Side-chain replacements in an antibody Fv against GrdX

The target is the GrdX protein from Dethiosulfovibrio, or possibly one domain of it.

Target sequence: MIVVTNNEKTRDSLPMAQWVDGTALDVLDEVESMLRTGYGLVSAPLSANNRLNRSPYRSIILGKQGTWSGDDLELVDKARAFLKSQRIVQDSSADVDYRWIDADLAKTAWDEGMKLGLQRRDPKGAPHE

Starting heavy (HC) and light (LC) chains, each numbered sequentially: VH: EVQLVESGGGLVQPGGSLRLSCAASGFKFSSYRMHWVRQAPGKGLEWVGWIFPVFGVTDYADSVKGRFTISADTSKNTAYLQMNSLRAEDTAVYYCARQDNLKIYWGQGTLVTVSS VL: DIQMTQSPSSLSASVGDRVTITCRASQDISHFLAWYQQKPGKAPKLLIYSASRLQSGVPSRFSGSGSGTDFTLTISSLQPEDFATYYCQQLYSPPQTFGQGTKVEIK

Backbone model:
């Protein structure tokens, strides 16, 4: 597994990371590029909690094979559309919280991916929160 | 700093074999897609293939599929291009390149000449 | 395979001219396109990534535009050091193909 992230906290706390020096949209671009070479999503590109989706940070985990039975590119397209339609939080006082929350969610998703190994995930993704 | 140094180029006869190396430094090698791109003398750039070392997955251009093999040794931060059944049309400068997001960082290239 | 067609194949221009090079993809590649400059005996140098984003250290006279199938590299005021061959590359899907190149000659 590898995490694609623009969050330094996530990069430094997980064993395999591809750093994105950019925005959450830049993270989605790199994820799409990897999906088109034959990898799959291990973590969801959007949270069920829309407040978390306004974070300037995004950490997305990919595997050699995805854990979803659905269309991974469609999930990324939905995430991109959401980010383009929303105001990303730019308040520096909230930035530390968004970094920690993103890193914590990424760690949780990483640990679940490691437990699942290559097992197929439930067709309905588990709720996040 | 990111550095890519190709080596192993030279003169080889048609039907022969040659192995190119790409020594990488300044980044975590296994986390980045590594490309091979070639340029025949006086011609344009041609994508040869790539490896994603973290997954060990490769892909190749149709022109080299079955003859060329890309591999990596993550303990040495080195990518390899094994070229077999070489033809005159394989004569080119061979570049290795690191893909960082949607950006490509190029090595200096190494010349392979296939001639009798 | 996605084919990338550059136009023109070569051009001659004077210092100070505005130069435009086009690249057409055989299918929609969104914004996954890069532009490179290559001088004789040298490796290609990244100018533009993601269709329109200027790489660090590249002069602001270079710009990229377009999305989908039609892309443009523009040099707003040609300088003597811009004498080179220019390539586009799609990064949408493997094989990640290049255009055939455009040679810019300064008159």
């Amino acid at each position: 597994m590898i995490v694609v992230t623009n969050n330094e906290k996530t990069r430094d706390s997980l064993p395999m990371a591809q750093w994105v020096d950019g925005t959450a949209l830049d993270v989605l671009d790199e994820v799409e590029s990897m999906l088109r070479t034959g990898y799959g999503l291990v973590s969801a590109p959007l949270s069920a909690n829309n407040r978390l989706n306004r974070s300037p940070y995004r950490s997305i985990i990919l595997g050699k094979q995805g854990t979803w039975s659905g269309d991974d590119l469609e999930l990324v397209d939905k995430a991109r559309a959401f980010l383009k339609s929303q105001r990303i939080v730019q308040d520096s006082s909230a930035d530390v919280d968004y970094r920690w929350i993103d890193a914590d969610l990424a760690k949780t998703a990483w640990d679940e991916g490691m437990k699942l190994g290559l097992q197929r995930r439930d067709p309905k993704g588990a709720p996040h929160e | 700093e990111v550095q890519l140094v190709e080596s192993g180029g030279g003169l080889v006869q048609p039907g022969g074999s040659l192995r190119l190396s790409c020594a990488a430094s300044g980044f975590k090698f296994s986390s980045y897609r590594m490309h091979w791109v070639r340029q025949a003398p006086g011609k344009g750039l041609e994508w040869v293939g790539w490896i994603f070392p973290v997954f060990g997955v490769t892909d190749y251009a149709d022109s080299v599929k079955g003859r060329f093999t890309i591999s990596a040794d993550t303990s040495k931060n080195t990518a390899y291009l094994q070229m077999n059944s070489l033809r005159a049309e394989d004569t080119a400068v061979y570049y290795c390149a690191r893909q960082d997001n949607l950006k490509i960082y190029w090595g200096q290239g190494t010349l392979v000449t296939v001639s009798s | 395979d996605i084919q990338m067609t550059q136009s023109p194949s070569s051009l001659s221009a004077s210092v100070g001219d505005r130069v435009t090079i086009t690249c057409r993809a055989s299918q929609d590649i969104s914004h996954f396109l890069a532009w490179y400059q290559q001088k004789p005996g040298k490796a290609p140098k990244l100018l533009i990534y993601s269709a329109s984003r200027l790489q660090s250290g590249v002069p602001s006279r270079f710009s990229g535009s377009g999305s989908g199938t039609d892309f443009t590299l523009t040099i707003s005021s040609l300088q003597p050091e811009d004498f080179a061959t220019y390539y586009c590359q799609q990064l949408y899907s493997p094989p990640q193909t290049f255009g055939q190149g455009t040679k810019v000659e300064i008159k």

All structures and binding outcomes here are computed predictions, not measurements.

In round 1, HC F55D makes for a better predicted binder. HC Phe55, in CDR-H2, lies against the target's Ile2, Tyr39, Gly63 and Lys64. Aspartate keeps all but Gly63 and adds a hydrogen bond to Tyr39, suggesting that a small polar group suits this spot. The pose also shifts: HC Ser31 gains backbone hydrogen bonds with the target's Gln18 and Trp19, while HC Arg33 and Asn101 each lose one to the target's backbone. The benefit may therefore not be purely local. This variant becomes the template, the best design so far and the basis for further replacements.

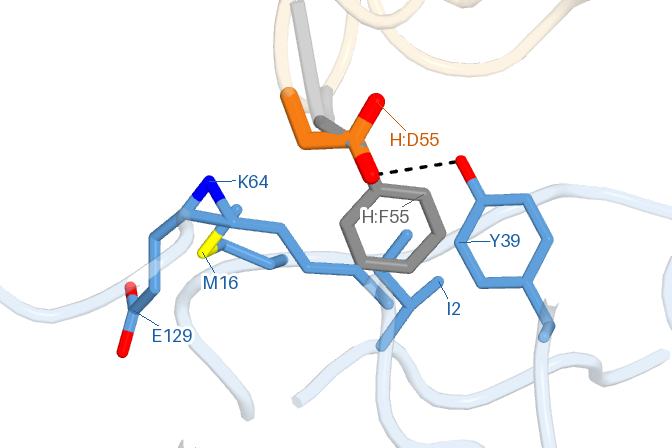
HC F55D near the target's Ile2, Tyr39 and Lys64, with the old binder laid onto the new pose, the old side chain gray, the new one orange and target residues blue. Only one of the repeated predictions is pictured each time, with dashes for its possible hydrogen bonds; the description keeps to bonds found in a majority of the models.

Round 2 assesses HC K103Q, and the binder is predicted to underperform the template by a wide margin. HC Lys103, in CDR-H3, only grazes the target's Asp21, and the glutamine variant cannot be placed reliably on the target. So faint a contact does not explain the loss, though the positive charge may matter near this acidic surface. Lysine stays.

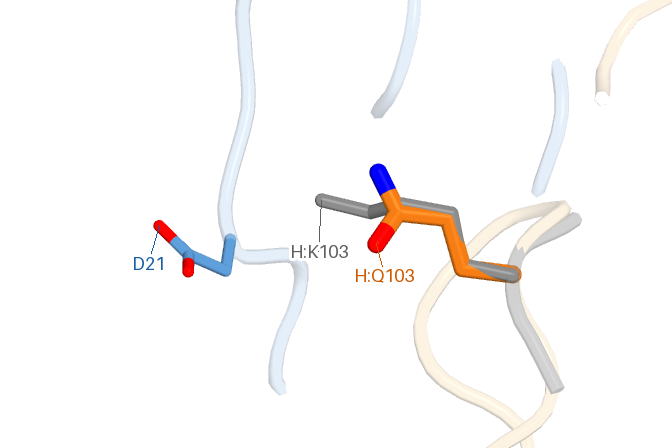
HC K103Q beside the target's Asp21, with the variant laid onto the earlier design's pose.

In round 3, the LC F32I variant is set against the template, and its predicted binding is far inferior. LC Phe32, in CDR-L1, rests on Asp29 and Glu32 of a target helix; with isoleucine, no dependable pose emerges. Even acidic side chains have carbon stems to pack against, and a flat ring probably covers them better than a short, branched group. Phenylalanine is kept.

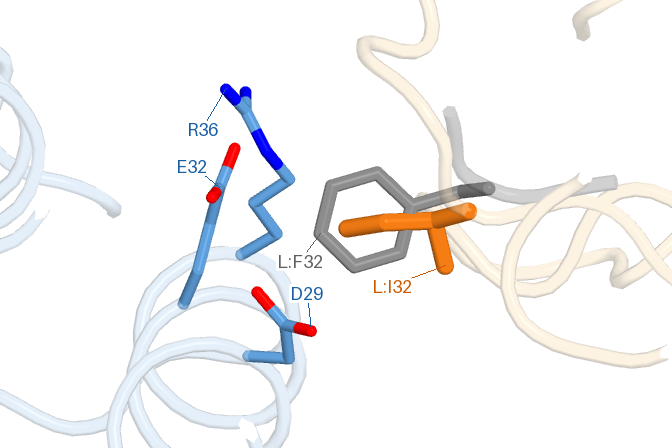
LC F32I with the target's Asp29, Glu32 and Arg36.

The predicted grip of the HC D100N variant tightens in round 4. HC Asp100, in CDR-H3, hydrogen-bonds to the backbone of the target's Asp21, but in doing so brings two negative charges together. Asparagine, nearly the same shape but neutral, keeps the bond and the packing, so relief of repulsion is the likely explanation. Nearby, HC Leu102 settles against the target's Asp29, and HC Tyr32 loses a hydrogen bond to its Trp19. The replacement joins the template.

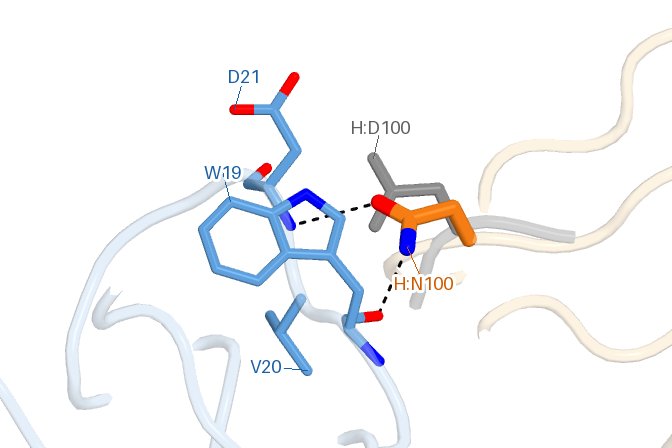
HC D100N with the target's Trp19, Val20 and Asp21.

When it comes to HC F52L, in round 5, predicted binding gets worse. HC Phe52, in CDR-H2, spans the target's Gln18, Met34 and Tyr39, whereas leucine touches only Ile2. HC Asp55 also loses its packing against the target's Ile2 and Tyr39. The ring seems both to fill this site and to help seat its neighbor, and it is retained.

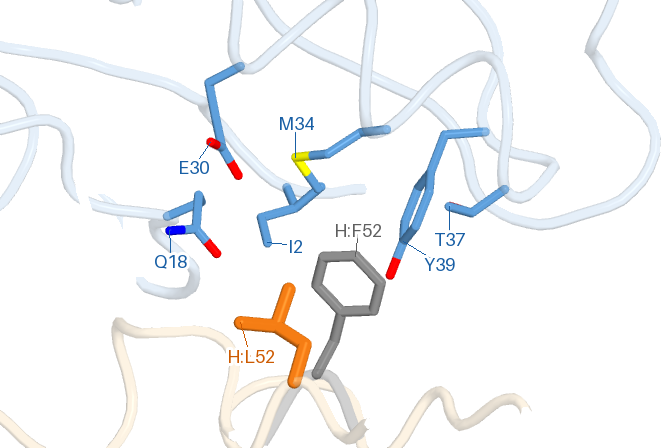
HC F52L among the target's Ile2, Gln18, Met34 and Tyr39.

In round 6, LC F32R makes for a much worse predicted binder. Where phenylalanine simply packs, arginine forms salt bridges with the target's Asp29 and Glu32 and a hydrogen bond to the Asp29 backbone. However, it also approaches the target's like-charged Arg80. Packing is lost as well, from HC Leu102 and LC His31 to Asp29 and from HC Phe52 to Tyr39. Taken with the isoleucine result, this suggests that the ring's shape matters more here than either hydrophobicity alone or charge pairing. The template is unchanged.

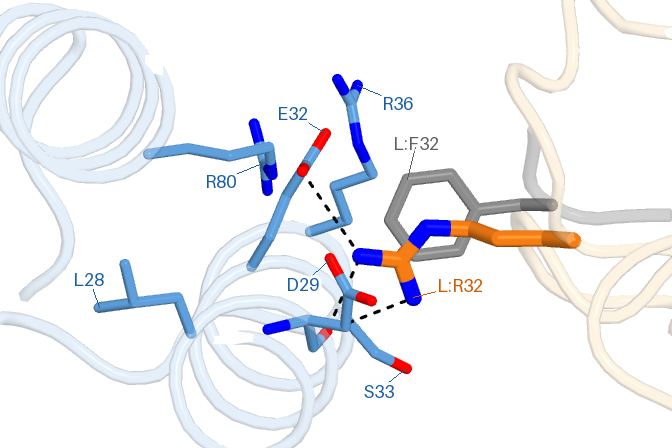
LC F32R with the target's Asp29, Glu32 and Arg80.

Round 7 assesses HC S31F, and the binder is predicted to outperform the template. HC Ser31, in CDR-H1, hydrogen-bonds along the target strand from Ala17 to Trp19. Phenylalanine keeps the backbone-to-backbone bond with Trp19 and packs against Arg11, Ala17 and Trp19, while HC Ser30 takes over the backbone bond to Gln18. HC Phe52 loses touch with Gln18, and HC Lys28 is no longer close to the like-charged Arg11. The gain plausibly comes from covering more surface while preserving the backbone pairing. Phe31 is carried forward.

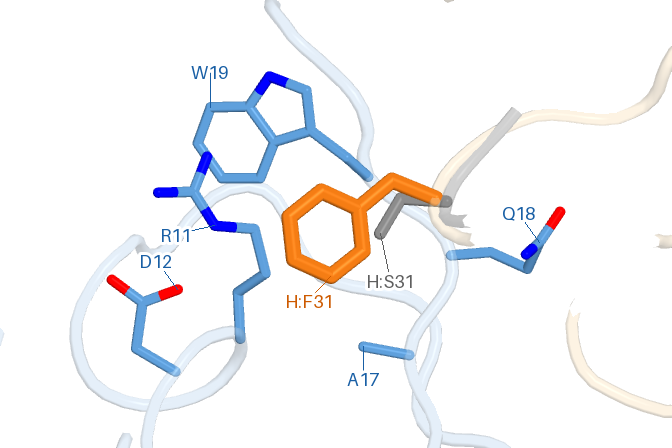
HC S31F with the target's Arg11, Ala17, Gln18 and Trp19.

In round 8, the HC K28R variant is compared with the template, and its predicted binding is essentially indistinguishable. Neither lysine nor arginine makes a lasting target contact from this CDR-H1 position, so exchanging one positive side chain for another presumably has little to act on. Lysine remains.

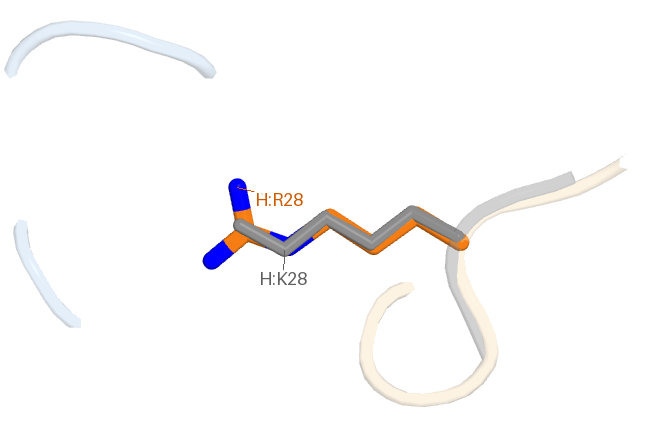
HC K28R, with no target residue close enough to be drawn.

The predicted grip of the LC S93L variant, in round 9, neither tightens nor loosens appreciably. LC Ser93, in CDR-L3, packs against the target's Arg36. Leucine merely brushes that residue, and LC Pro94 loses contact with the target's Thr37. The extra bulk apparently finds no pocket to fill, and the replacement is not adopted.

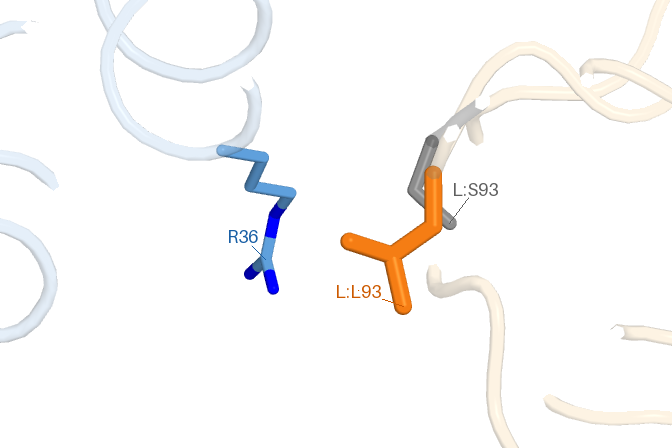
LC S93L beside the target's Arg36.

With HC R33Y, in round 10, predicted binding gets much worse. HC Arg33, in CDR-H1, forms a salt bridge with the target's Glu30 and a hydrogen bond with its Ser33. The tyrosine variant yields no trustworthy pose, so its contacts cannot be read. Tyrosine can donate a hydrogen bond but has neither arginine's charge nor its flexibility, which suggests that the original pairing anchors the complex. Arginine stays.

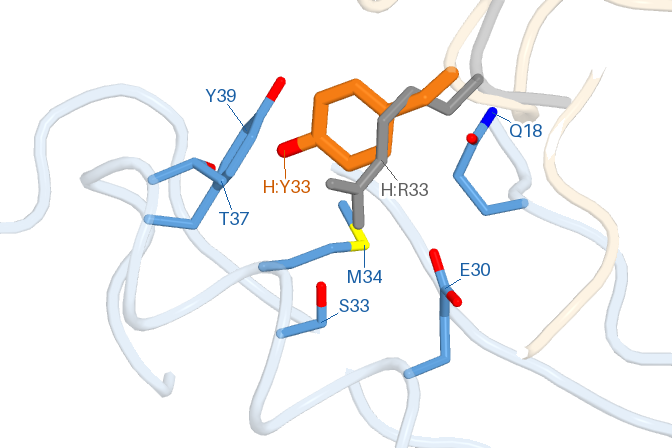
HC R33Y near the target's Glu30 and Ser33, with the variant laid onto the earlier design's pose.

In round 11, HC K103R leaves the binder's predicted strength about unchanged. In the current template, HC Lys103 has no persistent target contact. Arginine reaches the backbone of the target's Asp21 with a hydrogen bond, and LC His31 gains packing against its Arg80, yet these bring no clear benefit. Since arginine is tolerated and glutamine was not, positive charge may count for more here than any particular contact. The template keeps lysine.

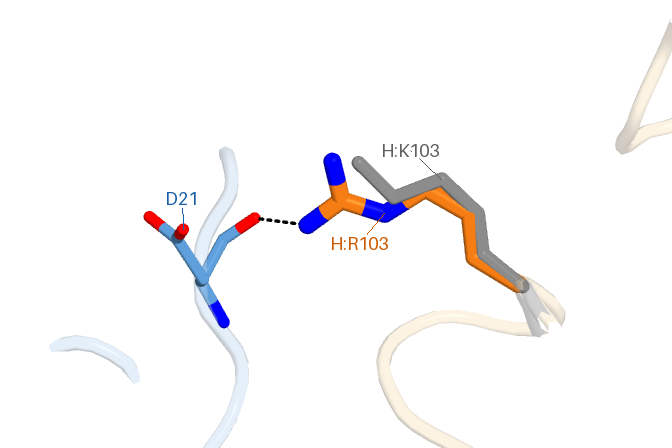
HC K103R beside the target's Asp21.

Round 12 assesses HC W50Y, and the binder is predicted to perform much like the template. At this CDR-H2 position, tryptophan and tyrosine both rest against the target's Thr37. Meanwhile, the target's Gln18 gains packing from HC Phe52 and loses its backbone hydrogen bond with HC Ser30. Either ring seems large enough to cover the threonine, and tryptophan is retained.

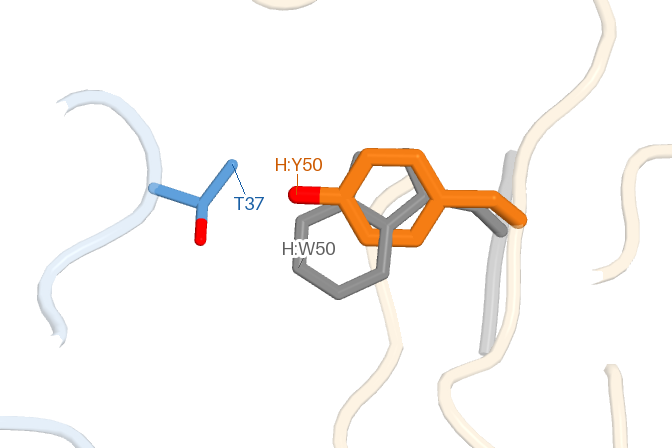
HC W50Y beside the target's Thr37.

In round 13, the HC Y32I variant is set against the template, and its predicted binding is inferior. HC Tyr32, in CDR-H1, packs against the target's Trp19, while isoleucine makes only glancing contact with Gln18. HC Phe52 picks up Gln18, but HC Ser30 loses its bond to that residue and LC Ser93 slips off the target's Arg36. Isoleucine probably lacks the reach and flat face to engage the tryptophan. Tyrosine stays.

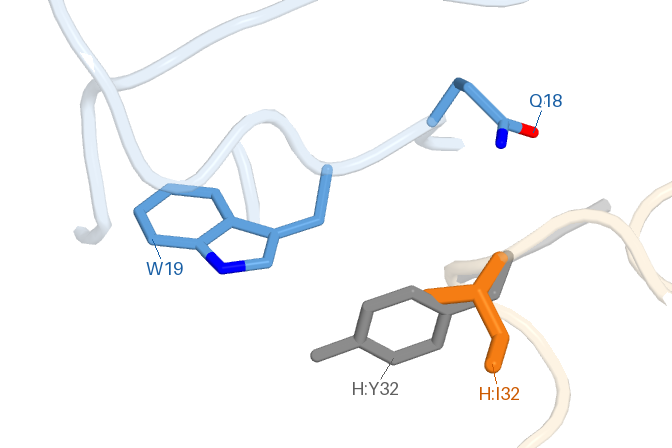
HC Y32I with the target's Gln18 and Trp19.

The predicted grip of the HC F31Y variant, in round 14, is about as tight as the template's. Tyrosine reproduces phenylalanine's packing against the target's Arg11, Ala17 and Trp19, along with the backbone bond to Trp19. Its hydroxyl allows a further hydrogen bond to the target's Asp12, which may only replace bonds to water. The shared ring appears to do the work, and phenylalanine is kept.

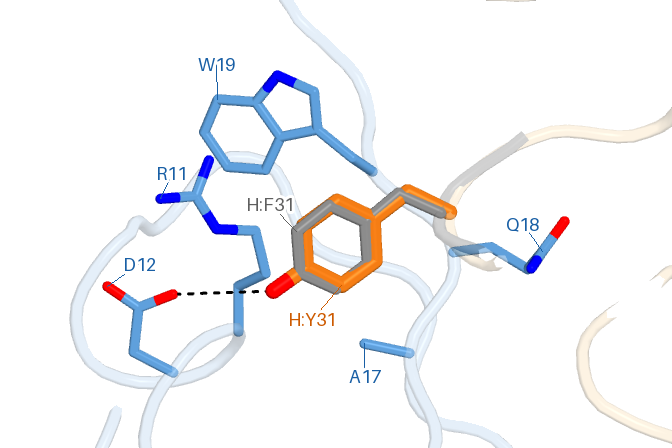
HC F31Y with the target's Arg11, Asp12, Ala17 and Trp19.

The best design overall carries HC S31F/F55D/D100N and the original LC. It has a confidently modelled interface and is predicted to bind far better than the starting Fv.

Final sequences: VH: EVQLVESGGGLVQPGGSLRLSCAASGFKFSFYRMHWVRQAPGKGLEWVGWIFPVDGVTDYADSVKGRFTISADTSKNTAYLQMNSLRAEDTAVYYCARQNNLKIYWGQGTLVTVSS VL: DIQMTQSPSSLSASVGDRVTITCRASQDISHFLAWYQQKPGKAPKLLIYSASRLQSGVPSRFSGSGSGTDFTLTISSLQPEDFATYYCQQLYSPPQTFGQGTKVEIK

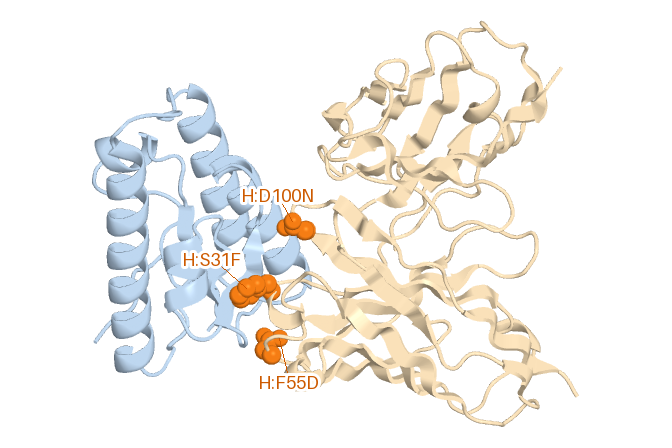
The whole final complex, with the target pale blue, the binder pale orange and the side chains that differ from the start shown as orange spheres.

Against GrdX, the predictions favor aromatic rings at four positions: phenylalanine or tyrosine at HC 31 against the target's Arg11, Ala17 and Trp19, HC Tyr32 against Trp19, HC Phe52 against Met34 and Tyr39, and LC Phe32 against Asp29 and Glu32. They also favor HC Arg33 paired with the target's Glu30, aspartate at HC 55 bonded to Tyr39, neutral asparagine at HC 100 beside Asp21, and a positive side chain at HC 103. HC 50 accepts tryptophan or tyrosine, while the replacements tried at HC 28 and LC 93 make little difference. Other contacts, such as LC Arg53 with the target's Asp26 and LC Tyr92 with its Arg36, persist but were never tested.

The predictions argue against swapping the rings at HC 32, HC 52 or LC 32 for aliphatic side chains, removing the charge at HC 33 or HC 103, and placing an acid at HC 100. They also caution against trading good packing for salt bridges, as arginine at LC 32 shows: an added polar contact does not by itself make a better predicted binder.